# Shaping a nanobody against the YoeB endoribonuclease

The surface this nanobody covers on YoeB, an endoribonuclease from Lactobacillales, centres on a strand near the target's N-terminus, with neighbouring loops and helices around it. Every structure and outcome here comes from a prediction model, so real binding may differ.

Target sequence: MSQWIIIPHKLVKRDDIPKLEQASLKEDFNEIVAILKENPYSRVRRMEKLNPKNREIYSMRINVQHRVVYTIDKKQKLVKIWSAWSHYEQRVPKK

Starting nanobody: QVQLQESGGGLVQPGGSLRLSCAASGTDFSDNVLGWYRQAPGKERELVASIYSSGTAGYAESVEGRFTISRDNVKNTLYLQMNSLKPEDTAMYYCRDFVEDSWGQGTQVTVSS

In silico complex, binder last:
């Protein structure tokens, strides 16, 4: 497989994307998805590892207020997007 | 509540063709990323093909050009057309809904002369 598979959480599809469309931010979201398909380790869009760092959760900024929050499964080449608007803490698995 | 059911497996000669189906019940997967995996005895389950709701598909290198993944959102069904089958394609084939993180029970494909 040459590309990463990008999996949005069902609440990203149901809740976050409509809000991004209403705010005219869908193109910024789409650009981040394209980046993640090519390389989810890219250090663009103010990419950062979120606290606590041992949870291996990453984000890229859509703008100053919103970010795409995601995790990476390197073995399967999957990227799961947990949030694109807000409230990622209740969506991300705790370990 | 979400159930995926594969069908269409069987015994086929090398060079033959099969079409696998995966029907969903309990949910509509028309907007979801879907895929087919396979597992041969003694090996790990591997991704064979994936398809986005847009119809954009990806394939494992070992099957590209021989297999075609497709979806029928009206029938809530995922397909895998397998052509030019080889003994190495022998495996249990599973469908997966990546968004619901759900799997089917599997359908056996055996390619043997």
């Amino acid at each position: 497989m040459s590309q990463w598979i990008i999996i949005p959480h069902k609440l990203v599809k149901r809740d976050d994307i409509p809000k991004l469309e209403q705010a005219s931010l869908k193109e910024d979201f789409n650009e981040i998805v394209a980046i993640l398909k090519e390389n989810p380790y890219s250090r663009v869009r103010r990419m950062e590892k979120l606290n606590p760092k041992n949870r291996e959760i990453y984000s890229m900024r859509i703008n100053v207020q919103h970010r795409v929050v995601y995790t990476i499964d390197k073995k399967q080449k999957l990227v799961k997007i947990w949030s694109a608007w807000s409230h990622y803490e209740q969506r991300v698995p705790k370990k | 509540q979400v159930q995926l059911q594969e069908s269409g497996g069987g015994l086929v000669q090398p060079g033959g063709s099969l079409r696998l189906s995966c029907a969903a019940s309990g949910t509509d997967f028309s907007d979801n990323v879907l895929g087919w995996y396979r597992q041969a005895p003694g090996k790990e389950r591997e991704l064979v093909a994936s398809i986005y709701s847009s119809g954009t598909a990806g394939y494992a290198e070992s099957v590209e050009g021989r297999f075609t993944i497709s979806r029928d959102n009206v029938k809530n069904t995922l397909y895998l057309q397998m052509n030019s089958l080889k003994p190495e394609d022998t495996a249990m084939y599973y469908c997966r809904d990546f968004v619901e993180d759900s799997w089917g029970q599997g359908t056996q494909v055996t390619v043997s002369s």

Numbering is sequential along each chain, with no antibody scheme. Substitutions are always in the nanobody, and each mutant is compared with the parent sequence, meaning the best design so far.

## p.Asp31Ser/p.Ser50Gln

Asp31 in CDR1 forms a backbone hydrogen bond with target Lys13, while Ser50 in CDR2 grazes target Met1 and Ile5. Predicted affinity decreases. The model cannot place this mutant confidently, so there are no contacts to explain the loss.

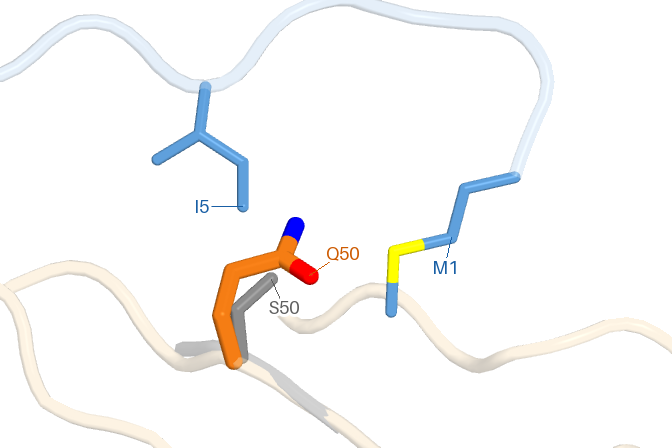
p.Ser50Gln beside target Met1 and Ile5, with the old side chain in gray, the new one in orange and target residues in blue. The close-ups each come from a single predicted structure, whose polar contacts are dashed; only those that persist from model to model count as bonds in the text.

## p.Ser50Ile/p.Phe98Ile

This pair changes Ser50, at the fringe of target Met1 and Ile5, and CDR3's Phe98, which rests against target Ile7 and Leu78. The mutant scores far below the parent sequence and has no reliable binding mode. A branched isoleucine may cover that hydrophobic patch less well than a flat ring, but either substitution could be responsible.

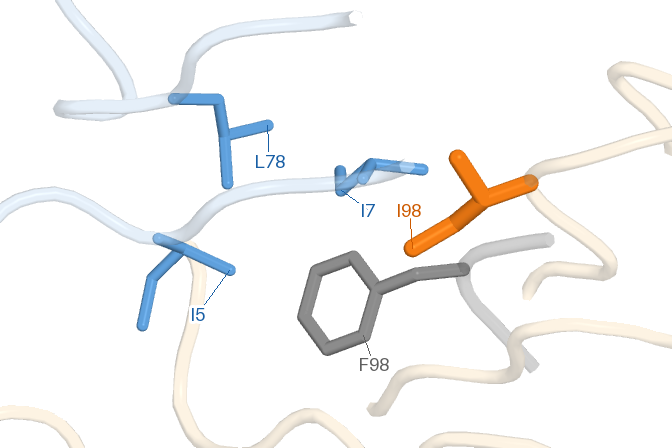
p.Phe98Ile with target Ile5, Ile7 and Leu78.

## p.Asn32His/p.Tyr52Phe

Asn32 in CDR1 only brushes target Lys13, and Tyr52 in CDR2 hydrogen-bonds to the backbone of target Ile6. Computed binding goes down sharply, and the placement becomes uncertain. Phenylalanine lacks tyrosine's hydroxyl, a plausible cause, though the histidine may also contribute.

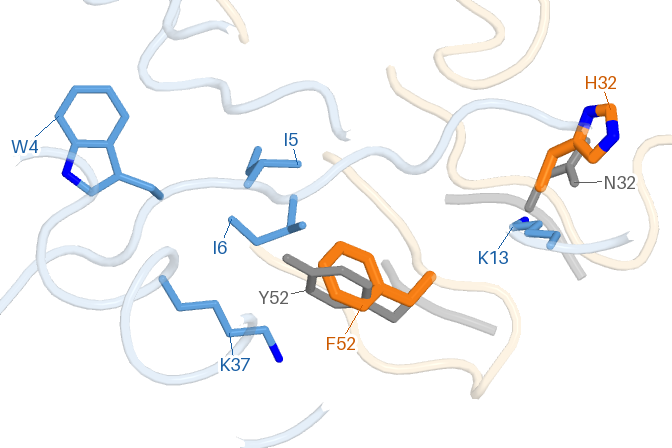
p.Asn32His/p.Tyr52Phe among target Trp4, Ile5, Ile6, Lys13 and Lys37.

## p.Asp31Ser/p.Gly58Asn

Here the change at Asp31, backbone partner of target Lys13, comes with one at CDR2's Gly58, which lies just within reach of target Met1. The mutant ranks lower. With no dependable model of the complex, the cause stays open.

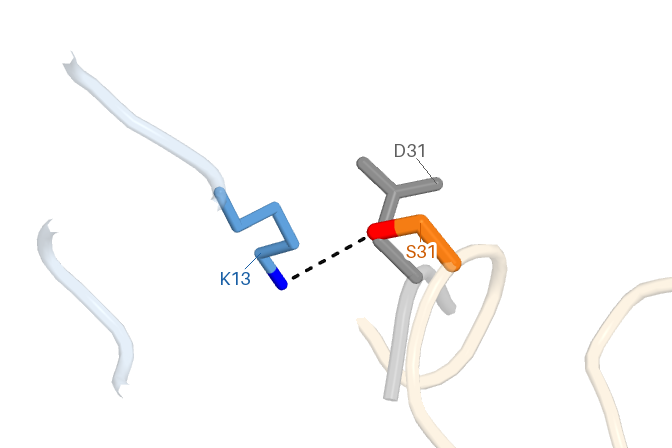
p.Asp31Ser next to target Lys13.

## p.Asp31Ser/p.Val99Asp

Asp31, with its backbone bond to target Lys13, is now replaced together with Val99, a CDR3 residue leaning on target Lys10. Predicted binding is improved.

Ser31 keeps the backbone bond, and Asp99 forms a salt bridge with target Lys13, which also gains a hydrogen bond from Asn32. Tyr52 picks up packing against target Lys37 and Phe98 against target Ile5, while framework Tyr37 loses its hydrogen bond to target Gln76. A carboxylate probably suits this lysine-rich spot better than valine, although neither substitution is tested alone. Both enter the parent sequence.

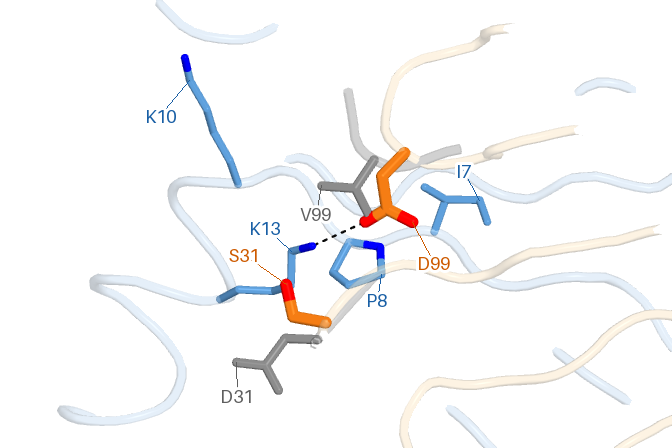
p.Asp31Ser/p.Val99Asp near target Ile7, Pro8, Lys10 and Lys13.

## p.Phe98Trp

Phe98 now lies across target Ile5, Ile7 and Leu78. With tryptophan in its place, predicted affinity decreases. The larger ring touches the same residues, so the contacts do not explain the drop; it may simply fit the patch less comfortably.

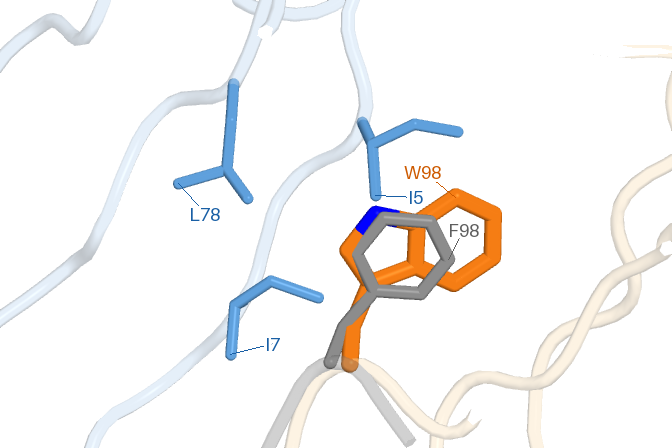
p.Phe98Trp against target Ile5, Ile7 and Leu78.

## p.Tyr52Phe

Tyr52 bonds to the backbone of target Ile6 and lies against target Lys37. This single substitution ranks far lower, and the model no longer settles on a trustworthy complex. Only the hydroxyl has been removed, which suggests that its hydrogen bond helps hold the nanobody in register on the strand.

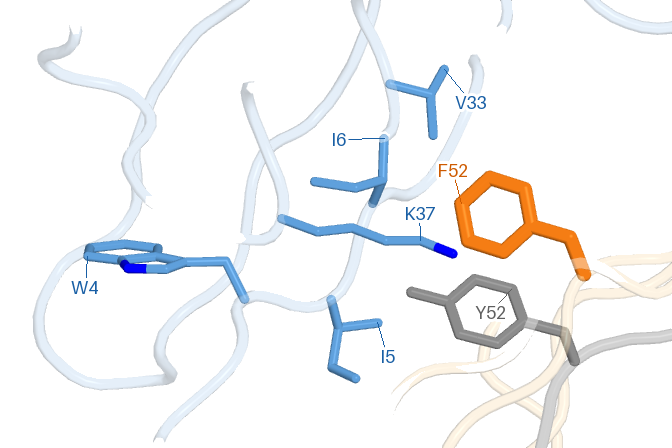
p.Tyr52Phe surrounded by target Trp4, Ile5, Ile6, Val33 and Lys37.

## p.Arg96Gly

Arg96 in CDR3 hydrogen-bonds to target Gln76. Predicted binding is greatly reduced. Gly96 makes no lasting contact and Tyr52 slips off target Lys37, although Tyr37 now packs against target Gln76 and Ser50 against target Ile5. Losing the long polar side chain likely matters, and glycine may also loosen the base of CDR3.

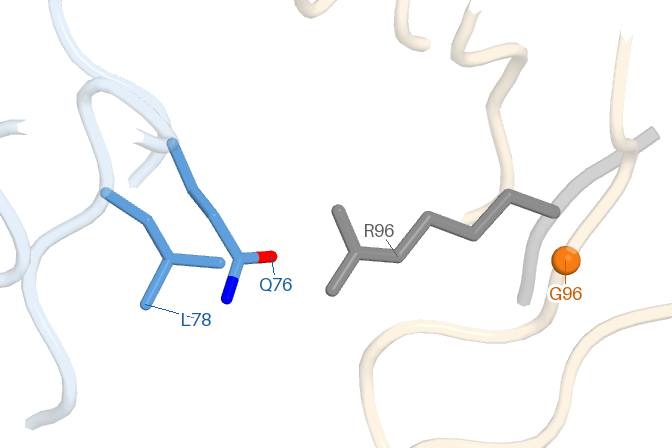
p.Arg96Gly near target Gln76 and Leu78.

## p.Thr56Glu

Thr56 in CDR2 has no persistent contact with the target. With glutamate there, computed binding goes up. Glu56 forms a salt bridge with target Lys37, and Ser31 adds another hydrogen bond to target Lys13. The longer, negatively charged side chain appears to put an idle position to work. The parent sequence takes on Glu56.

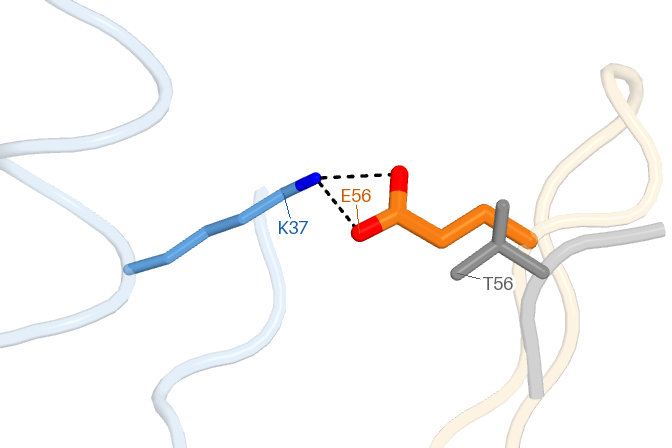
p.Thr56Glu beside target Lys37.

## p.Ser50Gln

In the current parent sequence, Ser50 sits against target Ile5. Predicted binding is essentially unchanged by glutamine. Gln50 touches the same isoleucine, so its extra length seems tolerated without adding much, and serine stays.

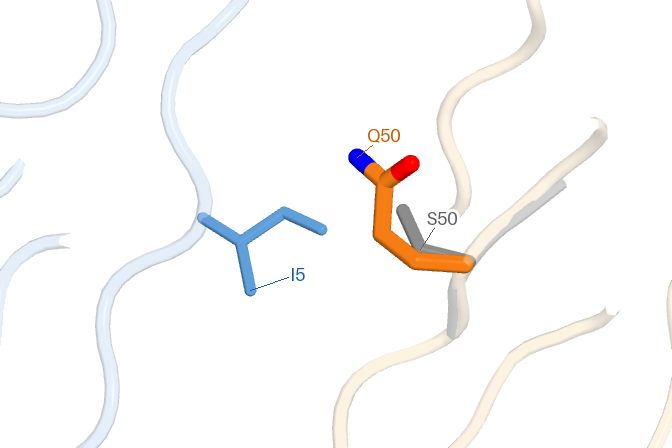
p.Ser50Gln against target Ile5.

## p.Ser50Gln/p.Gly58Asn

Ser50 contacts target Ile5, whereas Gly58 now has no stable partner. The double mutant scores above the parent sequence. Gln50 stays on target Ile5, and Asn58 packs against target Met1.

Since glutamine alone makes no real difference, the gain probably comes from Asn58, perhaps with help from Gln50. Each appeared earlier in a lower-ranking mutant of the starting design, so the surrounding sequence seems to matter. Both are carried forward.

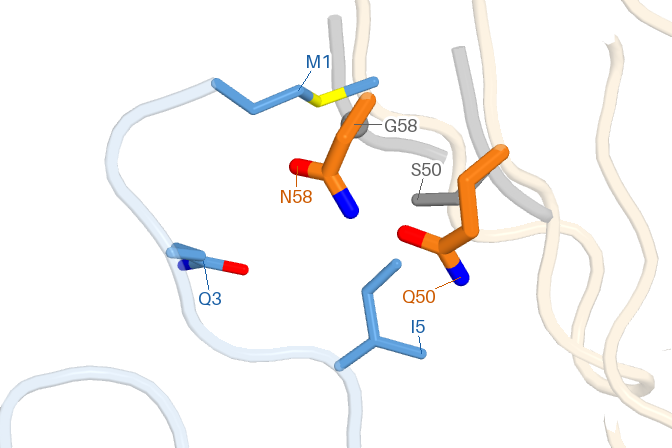
p.Ser50Gln/p.Gly58Asn with target Met1, Gln3 and Ile5.

## p.Gln50Ile/p.Tyr59Trp

Gln50 rests on target Ile5, and CDR2's Tyr59 skims target Met1. Predicted affinity decreases steeply. The new side chains keep those contacts, but Ser31 and Asn32 each lose a hydrogen bond to target Lys13, and Phe98 leaves target Leu78. Such distant losses suggest that the nanobody shifts, though which substitution moves it is unclear.

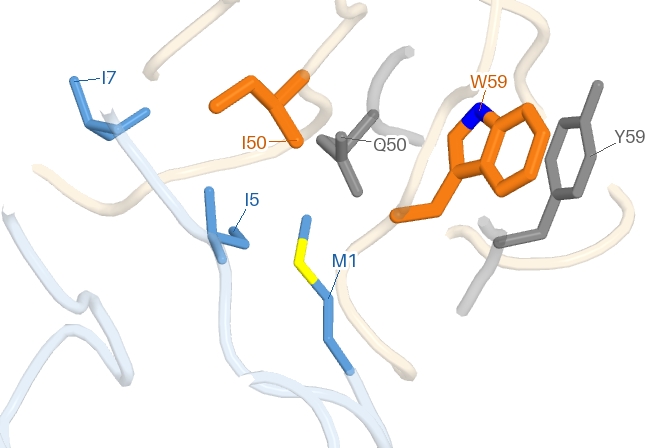
p.Gln50Ile/p.Tyr59Trp near target Met1, Ile5 and Ile7.

## p.Tyr52Lys/p.Phe98Trp

Tyr52 engages the target's Ile6 backbone and Lys37, while Phe98 covers target Ile5, Ile7 and Leu78. The mutant ranks much lower and cannot be positioned with confidence. Lysine removes the phenol and may be repelled by target Lys37, while tryptophan has already proved unfavorable on its own.

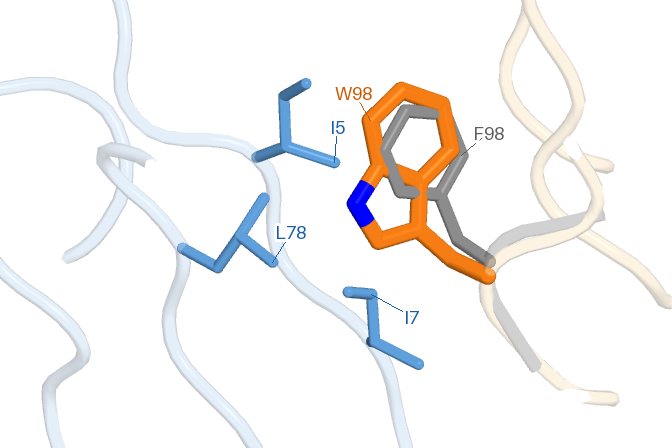
p.Phe98Trp with target Ile5, Ile7 and Leu78, the mutant superimposed on the earlier design's pose.

## p.Tyr59Met/p.Phe98Trp

Tyr59 has only a glancing contact with target Met1, and Phe98 spans target Ile5, Ile7 and Leu78. Computed binding goes down by a wide margin. Met59 remains peripheral, Trp98 misses target Leu78, and Arg96 loses its bond to target Gln76. The bulkier ring may displace CDR3, but the methionine's share cannot be separated out.

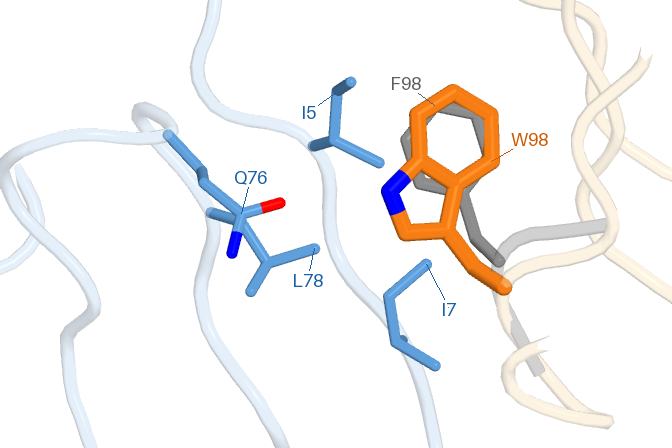
p.Phe98Trp beside target Ile5, Ile7, Gln76 and Leu78.

## p.Tyr52Gly/p.Glu56Asp

Both original residues meet target Lys37, Tyr52 by packing and Glu56 by a salt bridge, and Tyr52 also bonds to the backbone of target Ile6. This mutant scores far below the parent sequence. Asp56 preserves the salt bridge and Asn58 gains a hydrogen bond to target Gln3, but Gly52 holds on to nothing. Given the result for p.Tyr52Phe, the missing tyrosine is the likelier cause.

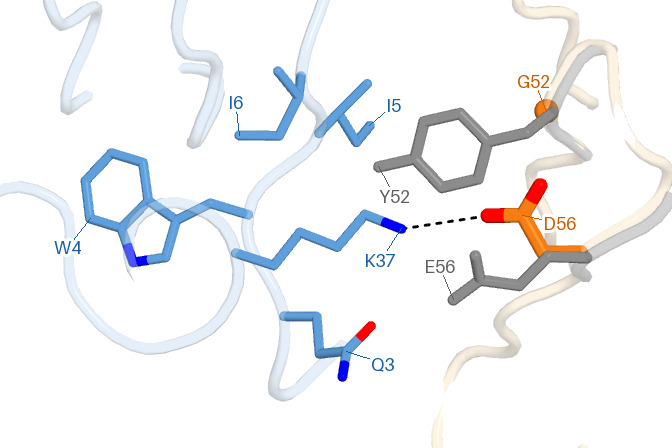
p.Tyr52Gly/p.Glu56Asp among target Gln3, Trp4, Ile5, Ile6 and Lys37.

## p.Tyr59Phe

Tyr59 makes only marginal contact with target Met1. With phenylalanine, predicted affinity stays about level. Phe59 has no consistent target contact, so this hydroxyl, unlike that of Tyr52, seems dispensable. The parent sequence keeps its tyrosine.

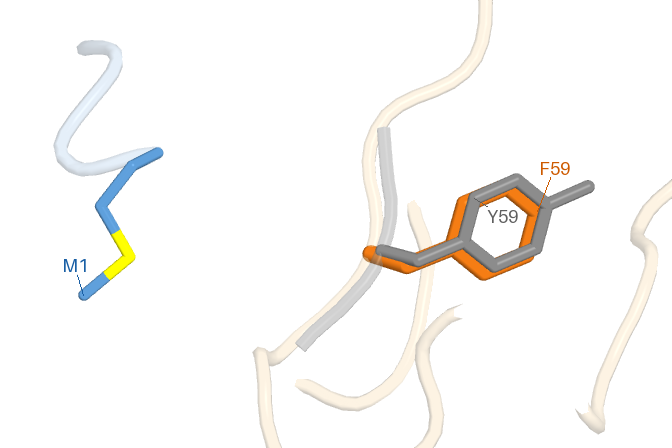
p.Tyr59Phe near target Met1.

## What the predictions favor on YoeB

The best design overall is p.Asp31Ser/p.Ser50Gln/p.Thr56Glu/p.Gly58Asn/p.Val99Asp. It ranks far above the starting nanobody, and its interface is modelled with confidence.

Final nanobody: QVQLQESGGGLVQPGGSLRLSCAASGTDFSSNVLGWYRQAPGKERELVAQIYSSGEANYAESVEGRFTISRDNVKNTLYLQMNSLKPEDTAMYYCRDFDEDSWGQGTQVTVSS

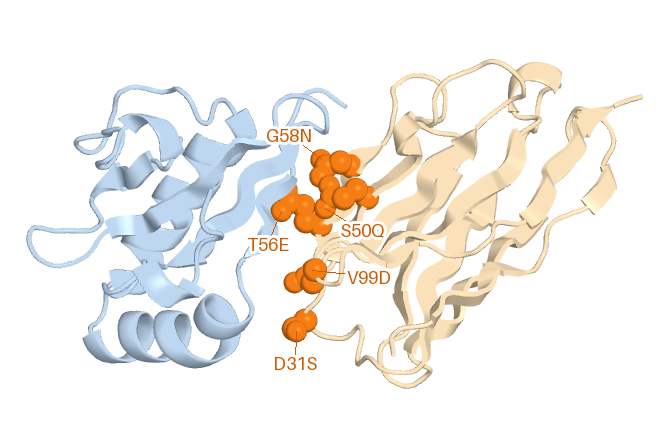
The whole final complex, with the target in pale blue, the nanobody in pale orange and side chains that differ from the start as orange spheres.

At the core, the predictions favor a phenylalanine-sized ring at nanobody position 98 over target Ile5, Ile7 and Leu78. They also favor tyrosine at 52, whose hydroxyl can reach the backbone of target Ile6, and arginine at 96 to bond with target Gln76.

Around that core, they favor acidic side chains facing the target's lysines: Glu56 for Lys37 and Asp99 for Lys13, the latter supported by the small polar Ser31 and Asn32. The nanobody's Asn58 and framework Leu47 cover target Met1, with Gln50 alongside on target Ile5.

The changes to avoid, by these predictions, are removing the hydroxyl at nanobody position 52, enlarging 98 to tryptophan and cutting 96 back to glycine. Isoleucine at 50 or 98 and tryptophan or methionine at 59 also warrant caution, though they appear only in double mutants and their individual effects remain uncertain.